Scientist: Which surface does this nanobody cover? Its target is a LysM peptidoglycan-binding domain-containing protein from Desulfarculus, possibly just one domain of it.

Target: MPTTYTVEKCDDLWSISAKPQIYNDPWLWCLLYNANKDKIKNPNKLKVGTVLTVPRGVSDADKADARKCSMKFPKYMPPKGAKRYCPPK

Starting nanobody: QVKLQQSGGGLVQPGGSLRLSCAASESISGFNVMGWYRQAPGNQRELVATITSGGTTIYADSVKGRFTISRDNAKNTVYLQMNNLEPGDTAVYYCNLYRVGRDGRGYNYWGQGTQVTVSS

The predicted pose of the binder on its target:
């Protein structure tokens, strides 16, 4: 289970958190945000190449707190009329 | 291309119930998160409820205890049961299916929207 993740083009914390090798749960993205606040100014605009710490060994209670954190941010508002905010390759 | 067909909206009195449906053109078992968002005029689109592929549900505080998200994998359909509706629930409701593709990228698919109006 990797302890770091390098940001790729079209990533956001939601999509990174959803990856099976990361958390397989997009609602846990606050775990990434809180661990990488010094590297992330806007959780919806990540710099390609940024190396993120991926917290492991997180308790069920801390996961529940992370999901509450993730719900509080107005972090993702789908663009009006947009099908995708980043096209597939 | 995944297509989502929504149904089940309409006009209802306060205290009433509606069930929204979102039928997908392919298997929903391949999506990481499925759910419902709503948008009232002049407001940003907001979370209502989601369900993960593993069955974890999340509800906005304003709808907890009144709304229930569910799915039927055999019918490729996501449901939102809305009970005890209030005027503040008036909005266009959108279903959303989200998955990380084989290329590692996130894909969002949105339904066309259905109007829910709660008015006496």
């Amino acid at each position: 289970m990797p302890t770091t993740y390098t940001v790729e083009k079209c990533d956001d914390l939601w999509s990174i958190s959803a990856k099976p090798q990361i958390y397989n749960d997009p609602w846990l993205w606050c775990l990434l945000y809180n661990a990488n606040k010094d590297k992330i100014k806007n959780p919806n605009k990540l710099k390609v190449g940024t190396v993120l710490t991926v917290p492991r060994g997180v308790s069920d209670a801390d996961k529940a707190d992370a999901r509450k954190c993730s719900m509080k941010f107005p972090k993702y508002m789908p663009p009006k009329g947009a099908k995708r905010y980043c096209p597939p390759k | 291309q995944v297509k989502l067909q929504q149904s089940g909206g309409g006009l209802v009195q306060p205290g009433g119930s509606l069930r929204l449906s979102c039928a997908a053109s392919e298997s929903i078992s391949g999506f990481n998160v499925m759910g419902w968002y709503r948008q009232a005029p002049g407001n940003q689109r907001e979370l209502v409820a989601t369900i993960t592929s593993g069955g974890t549900t999340i509800y906005a505080d304003s709808v907890k205890g009144r709304f229930t998200i569910s799915r039927d994998n055999a019918k490729n359909t996501v449901y939102l049961q809305m009970n005890n509706l209030e005027p503040g629930d008036t909005a266009v409701y959108y279903c959303n299916l989200y998955r990380v593709g084989r290329d590692g990228r996130g894909y969002n698919y949105w339904g066309q929207g259905t109007q829910v109006t709660v008015s006496s």

Colleague: It covers a patch of helices and loops, including target W14, P26, W27, R67 and M71. All structures and outcomes here are computed predictions, untested by experiment. Numbering runs sequentially along each chain, without an antibody scheme.

Scientist: Each variant is compared with the best design so far, the reference. What does the replacement I58Y in CDR2 do?

Colleague: It is predicted to weaken binding. Isoleucine lies against target W27, R67 and M71, and with tyrosine no reliable binding position emerges. The ring may be too bulky there.

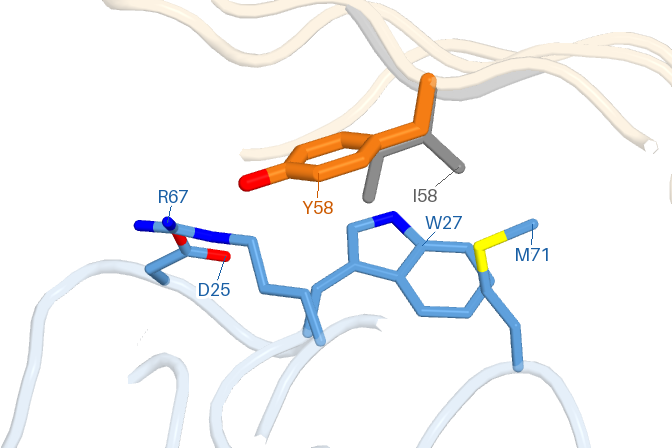
I58Y overlaid on the earlier pose near target W27, R67 and M71, with the old side chain gray, the new orange and target residues blue. Each close-up shows one of several predicted models, with close polar atoms joined by dashes; a bond that most other predictions lack is treated as absent in the text.

Scientist: And I58N with Y98N and D103S?

Colleague: A predicted loss, with an uncertain pose. Small polar asparagines replace both I58 and the CDR3 ring that rests on target W14 and S15, plausibly sacrificing nonpolar contact. D103 had no stable partner.

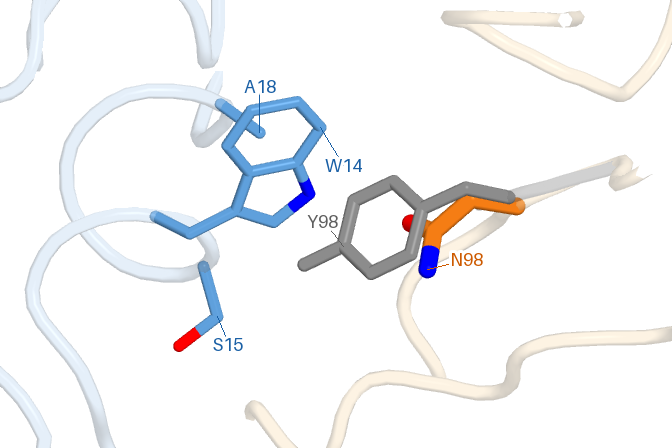
Y98N overlaid on the earlier pose near target W14, S15 and A18.

Scientist: What about Y98F, G104N and N108Q in CDR3?

Colleague: They are predicted to improve binding, and become the reference. The pose shifts, and F98 reaches target A18 as well as W14 and S15. Where glycine only grazed the target, N104 makes a backbone hydrogen bond with K19 and also bonds to Q21. Q108 stays peripheral, and binder R105 leaves target C10. No replacement can be credited alone.

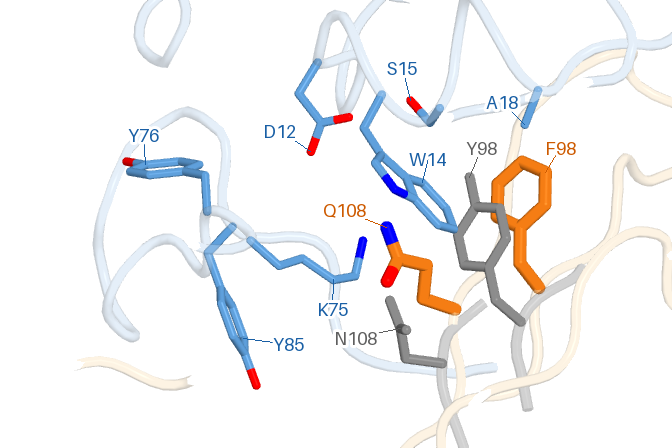
Y98F and N108Q with target residues including W14, S15, A18 and K75.

Scientist: Suppose I58L and F98L come together.

Colleague: Binding is predicted to weaken sharply, and the nanobody has no clear placement. Leucine preserves hydrophobicity, so shape may matter, whether isoleucine's branching against target W27 and M71 or the flat ring against W14.

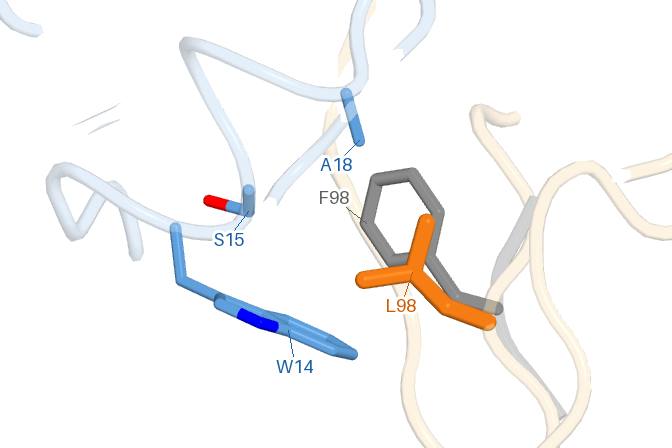
F98L beside target W14, S15 and A18.

Scientist: How about Y59H, F98L and Y109Q?

Colleague: That variant is predicted to bind worse. L98 keeps target W14 but loses S15 and A18, Q109 gives up the tyrosine's contact with P88, and position 59 remains marginal. In the shifted pose, CDR1 and CDR2 gain hydrogen bonds to target N24, while N104 loses its own.

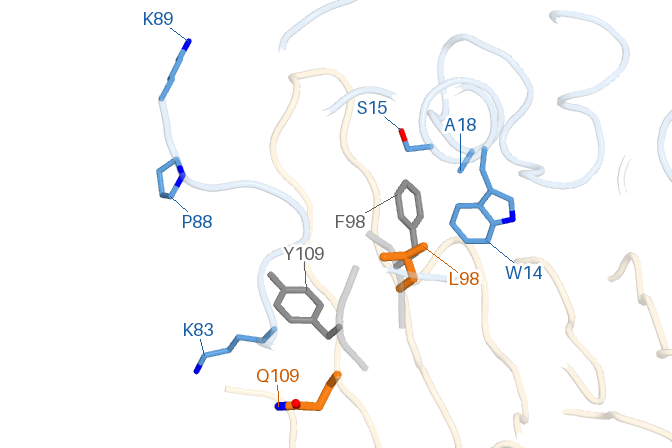
F98L and Y109Q with target W14, S15, A18 and P88.

Scientist: And V100I, N104G and G106A?

Colleague: They are computed to be unfavorable, leaving the pose in doubt. Glycine removes the amide that reached target Q21. The added bulk at 100, beside target K19 and P20, or at 106 might also crowd the loop.

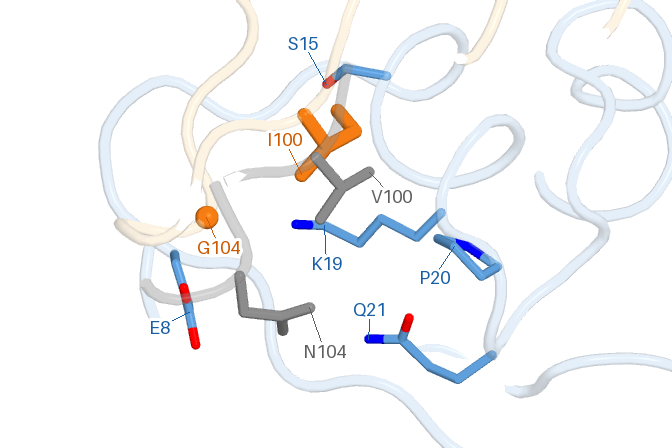
V100I and N104G near target K19, P20 and Q21.

Scientist: What happens with N96S and D103I?

Colleague: A large predicted loss, with no dependable pose. N96 only brushed target W14 and D103 had no lasting contact, so the contacts don't explain it.

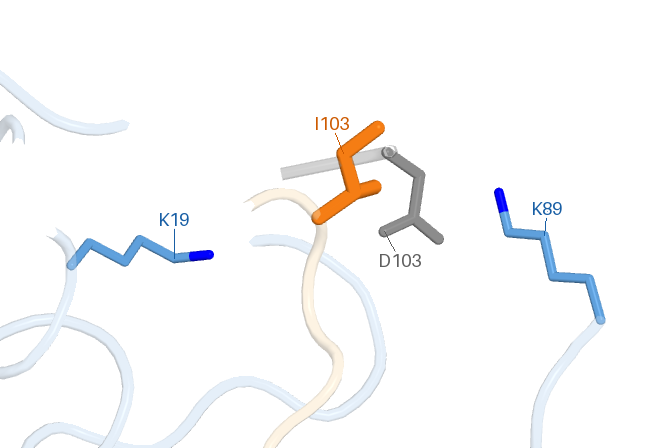
D103I with target K19 and K89.

Scientist: And Y109N alone?

Colleague: It is predicted to impair binding, and the placement becomes uncertain. The tyrosine rests on target P88. Aromatic rings stack well on proline, which a short amide probably cannot match.

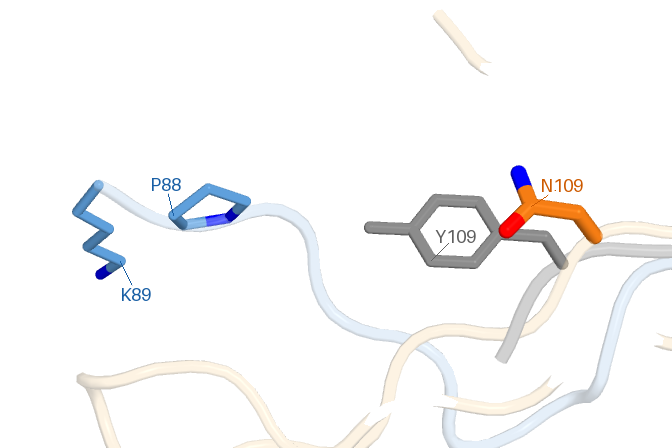
Y109N near target P88 and K89.

Scientist: What does N32Q do in CDR1?

Colleague: It brings a large predicted gain and is carried forward. Asparagine skimmed target P20 and N24, and the longer glutamine adds just a light touch on A18. Elsewhere, binder S53 gains a hydrogen bond to N24, I58 regains R67 and N104 bonds to Y5, though T50 lies less closely on W27. The extra length may help settle the wider interface.

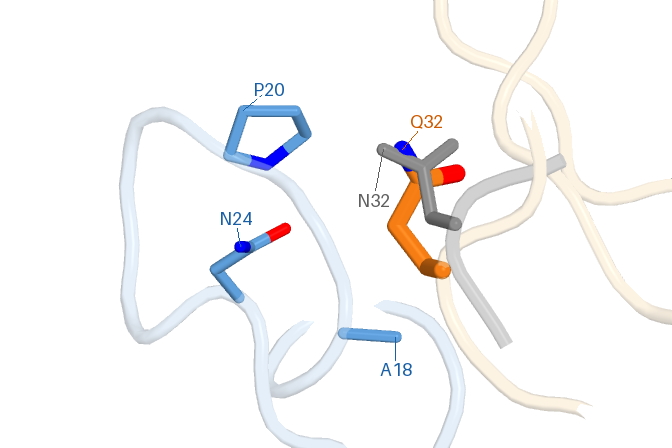
N32Q beside target A18, P20 and N24.

Scientist: How do S53R and T56I fare in CDR2?

Colleague: Predicted binding is essentially unchanged, so the reference stays. Arginine loses serine's hydrogen bond to target N24, while isoleucine lies against R67 as threonine did.

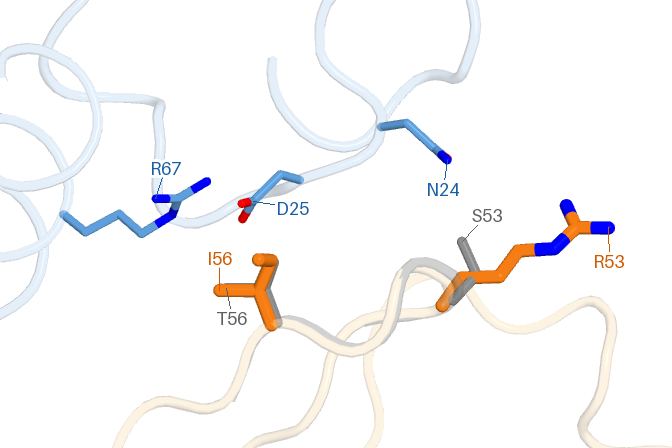
S53R and T56I near target N24, D25 and R67.

Scientist: And T50I with N104G?

Colleague: The pair is predicted to bind much worse, with no settled pose. Isoleucine lacks the hydroxyl that hydrogen-bonds to target W27, and glycine lacks the side chain reaching Y5, E8 and Q21. Either loss could be responsible.

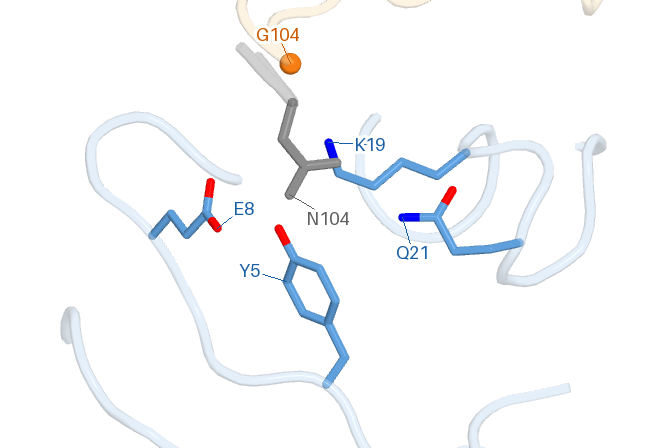
N104G with target Y5, E8, K19 and Q21.

Scientist: What about F98H and Y107D?

Colleague: They are computed to be strongly unfavorable, and the pose is unresolved. Histidine offers target W14, S15 and A18 a smaller, more polar ring. Aspartate might seem to suit target R84, but it removes the broad face that lay against R84 and P88.

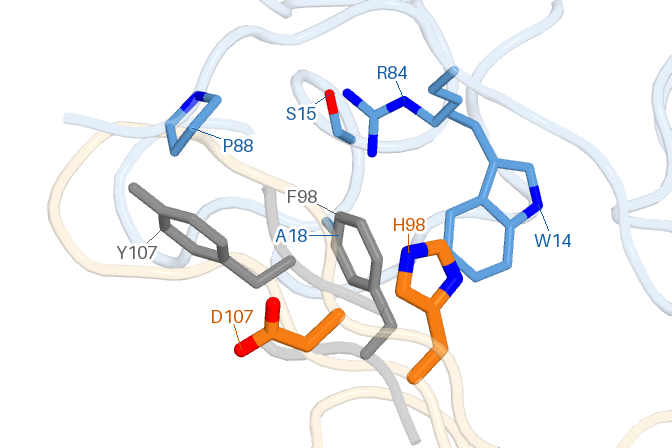
F98H and Y107D with target W14, S15, A18, R84 and P88.

Scientist: And F98L combined with V100T?

Colleague: This is predicted to impair binding greatly, without a trustworthy pose. The ring against target W14 goes, and a hydroxyl replaces a methyl beside K19 and P20. Both plausibly reduce nonpolar contact.

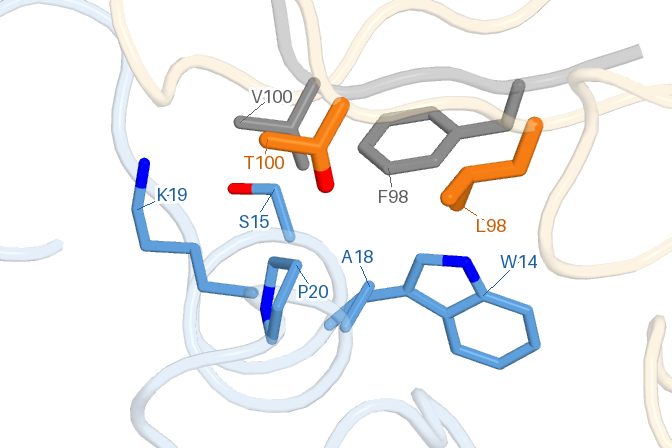
F98L and V100T near target W14, A18, K19 and P20.

Scientist: What do V33L and Q108D do?

Colleague: They are predicted to strengthen binding, giving a new reference. Valine touched target W14 and P26, and the longer leucine also reaches W27. D108 stays at the margin. Binder R105 regains target C10, while V100 loses P20 and N104 loses its bonds to Y5 and Q21. Leucine's reach is a plausible cause, though it is not isolated.

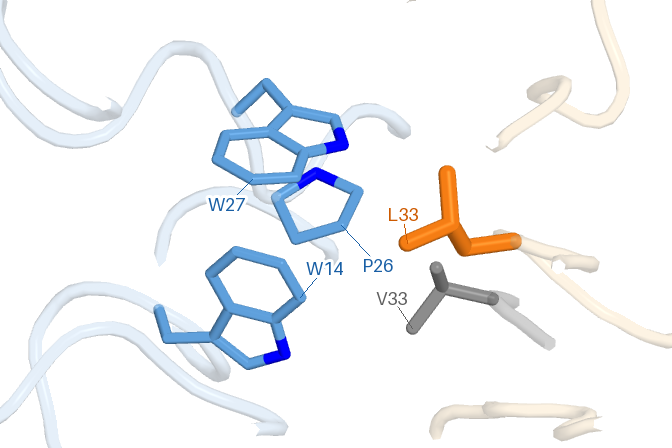
V33L beside target W14, P26 and W27.

Scientist: And S53W?

Colleague: It is computed to be about neutral and is not kept. The hydrogen bond to target N24 gives way to a glancing contact. As with arginine, that suggests the bond is dispensable.

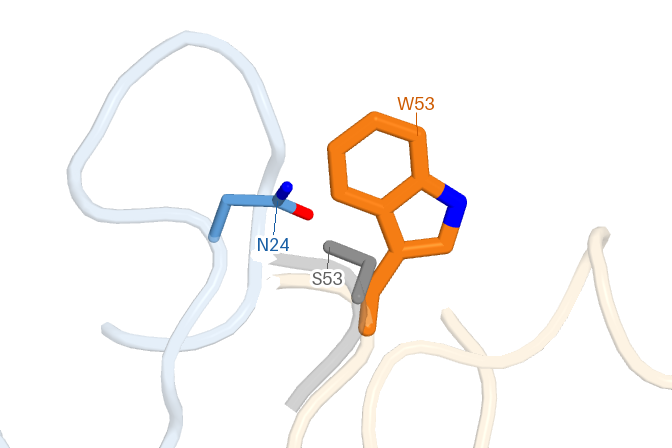
S53W near target N24.

Scientist: How about T50Y with N96L?

Colleague: A steep predicted loss. Y50 leans on target W27 and hydrogen-bonds to R67, but threonine's bond to W27 disappears. Binder I58 loses W27, T56 loses R67, and Q32 loses a hydrogen bond it has in the reference to N24. The ring may displace its neighbors, although L96, which only skims target P78, could contribute.

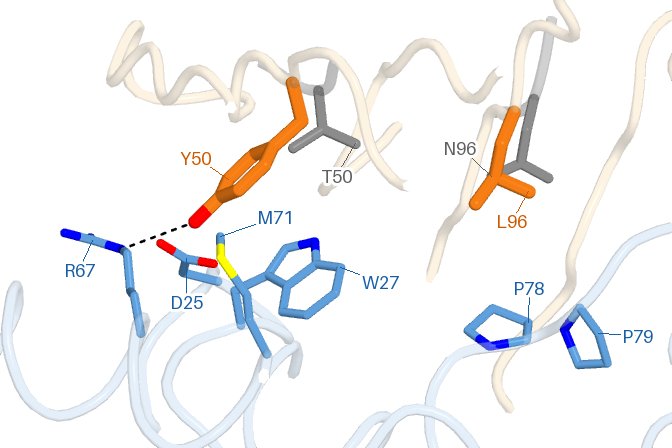
T50Y and N96L with target W27, R67, M71 and P78.

Scientist: And V100Y?

Colleague: It is predicted to weaken binding substantially. Valine sits against target A18 and K19. Tyrosine keeps K19 and adds hydrogen bonds to S15, but leaves A18. Binder Q32 loses A18 and its bond to N24, and N104 no longer nestles against K19, suggesting that the ring disrupts the surrounding fit.

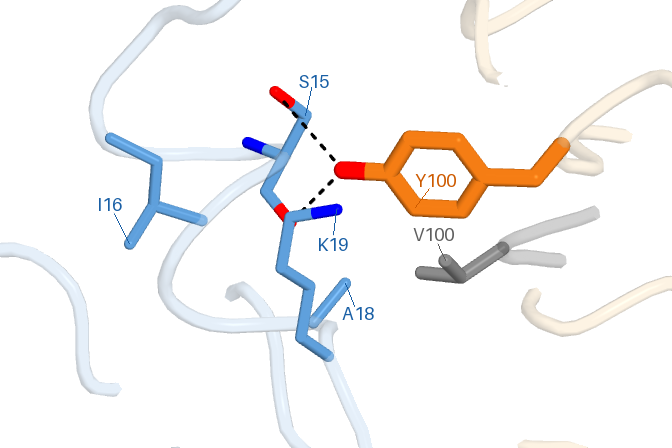
V100Y beside target S15, A18 and K19.

Scientist: Which design comes out best overall?

Colleague: The one carrying N32Q, V33L, Y98F, G104N and aspartate at 108. It is predicted to bind far better than the start, with a confidently modelled interface.

Final nanobody: QVKLQQSGGGLVQPGGSLRLSCAASESISGFQLMGWYRQAPGNQRELVATITSGGTTIYADSVKGRFTISRDNAKNTVYLQMNNLEPGDTAVYYCNLFRVGRDNRGYDYWGQGTQVTVSS

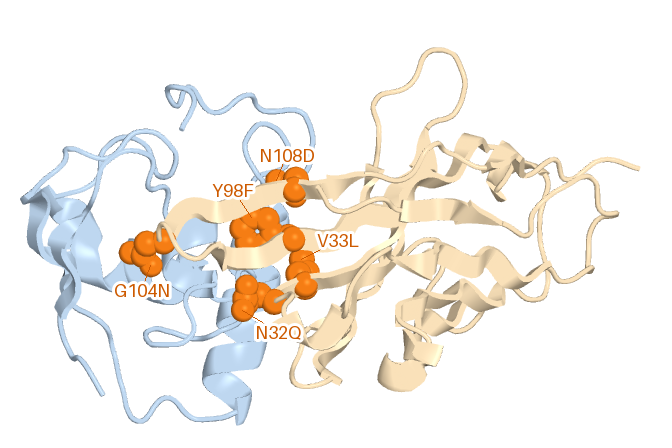
The final complex, with the target pale blue, the binder pale orange and side chains that differ from the start as orange spheres.

Scientist: So what does this target want from a binder?

Colleague: The predictions favor closely fitted nonpolar groups around its tryptophans: binder L33 spanning target W14, P26 and W27, F98 against W14, S15 and A18, and I58 against W27, R67 and M71. Compact V100 suits target A18 and K19. Among polar residues, they favor binder Q32 by target N24, T50 bonding to W27, and N104 engaging E8 and K19. Tyrosine is worth keeping at 109 and perhaps 107, while 53 tolerates large side chains.

They argue against tyrosine at 58 or 100 and asparagine at 109. Replacing T50, shrinking F98 or returning 104 to glycine also looks risky, though those appear only in combinations. New hydrogen bonds alone do not ensure a predicted gain when neighboring contacts are lost.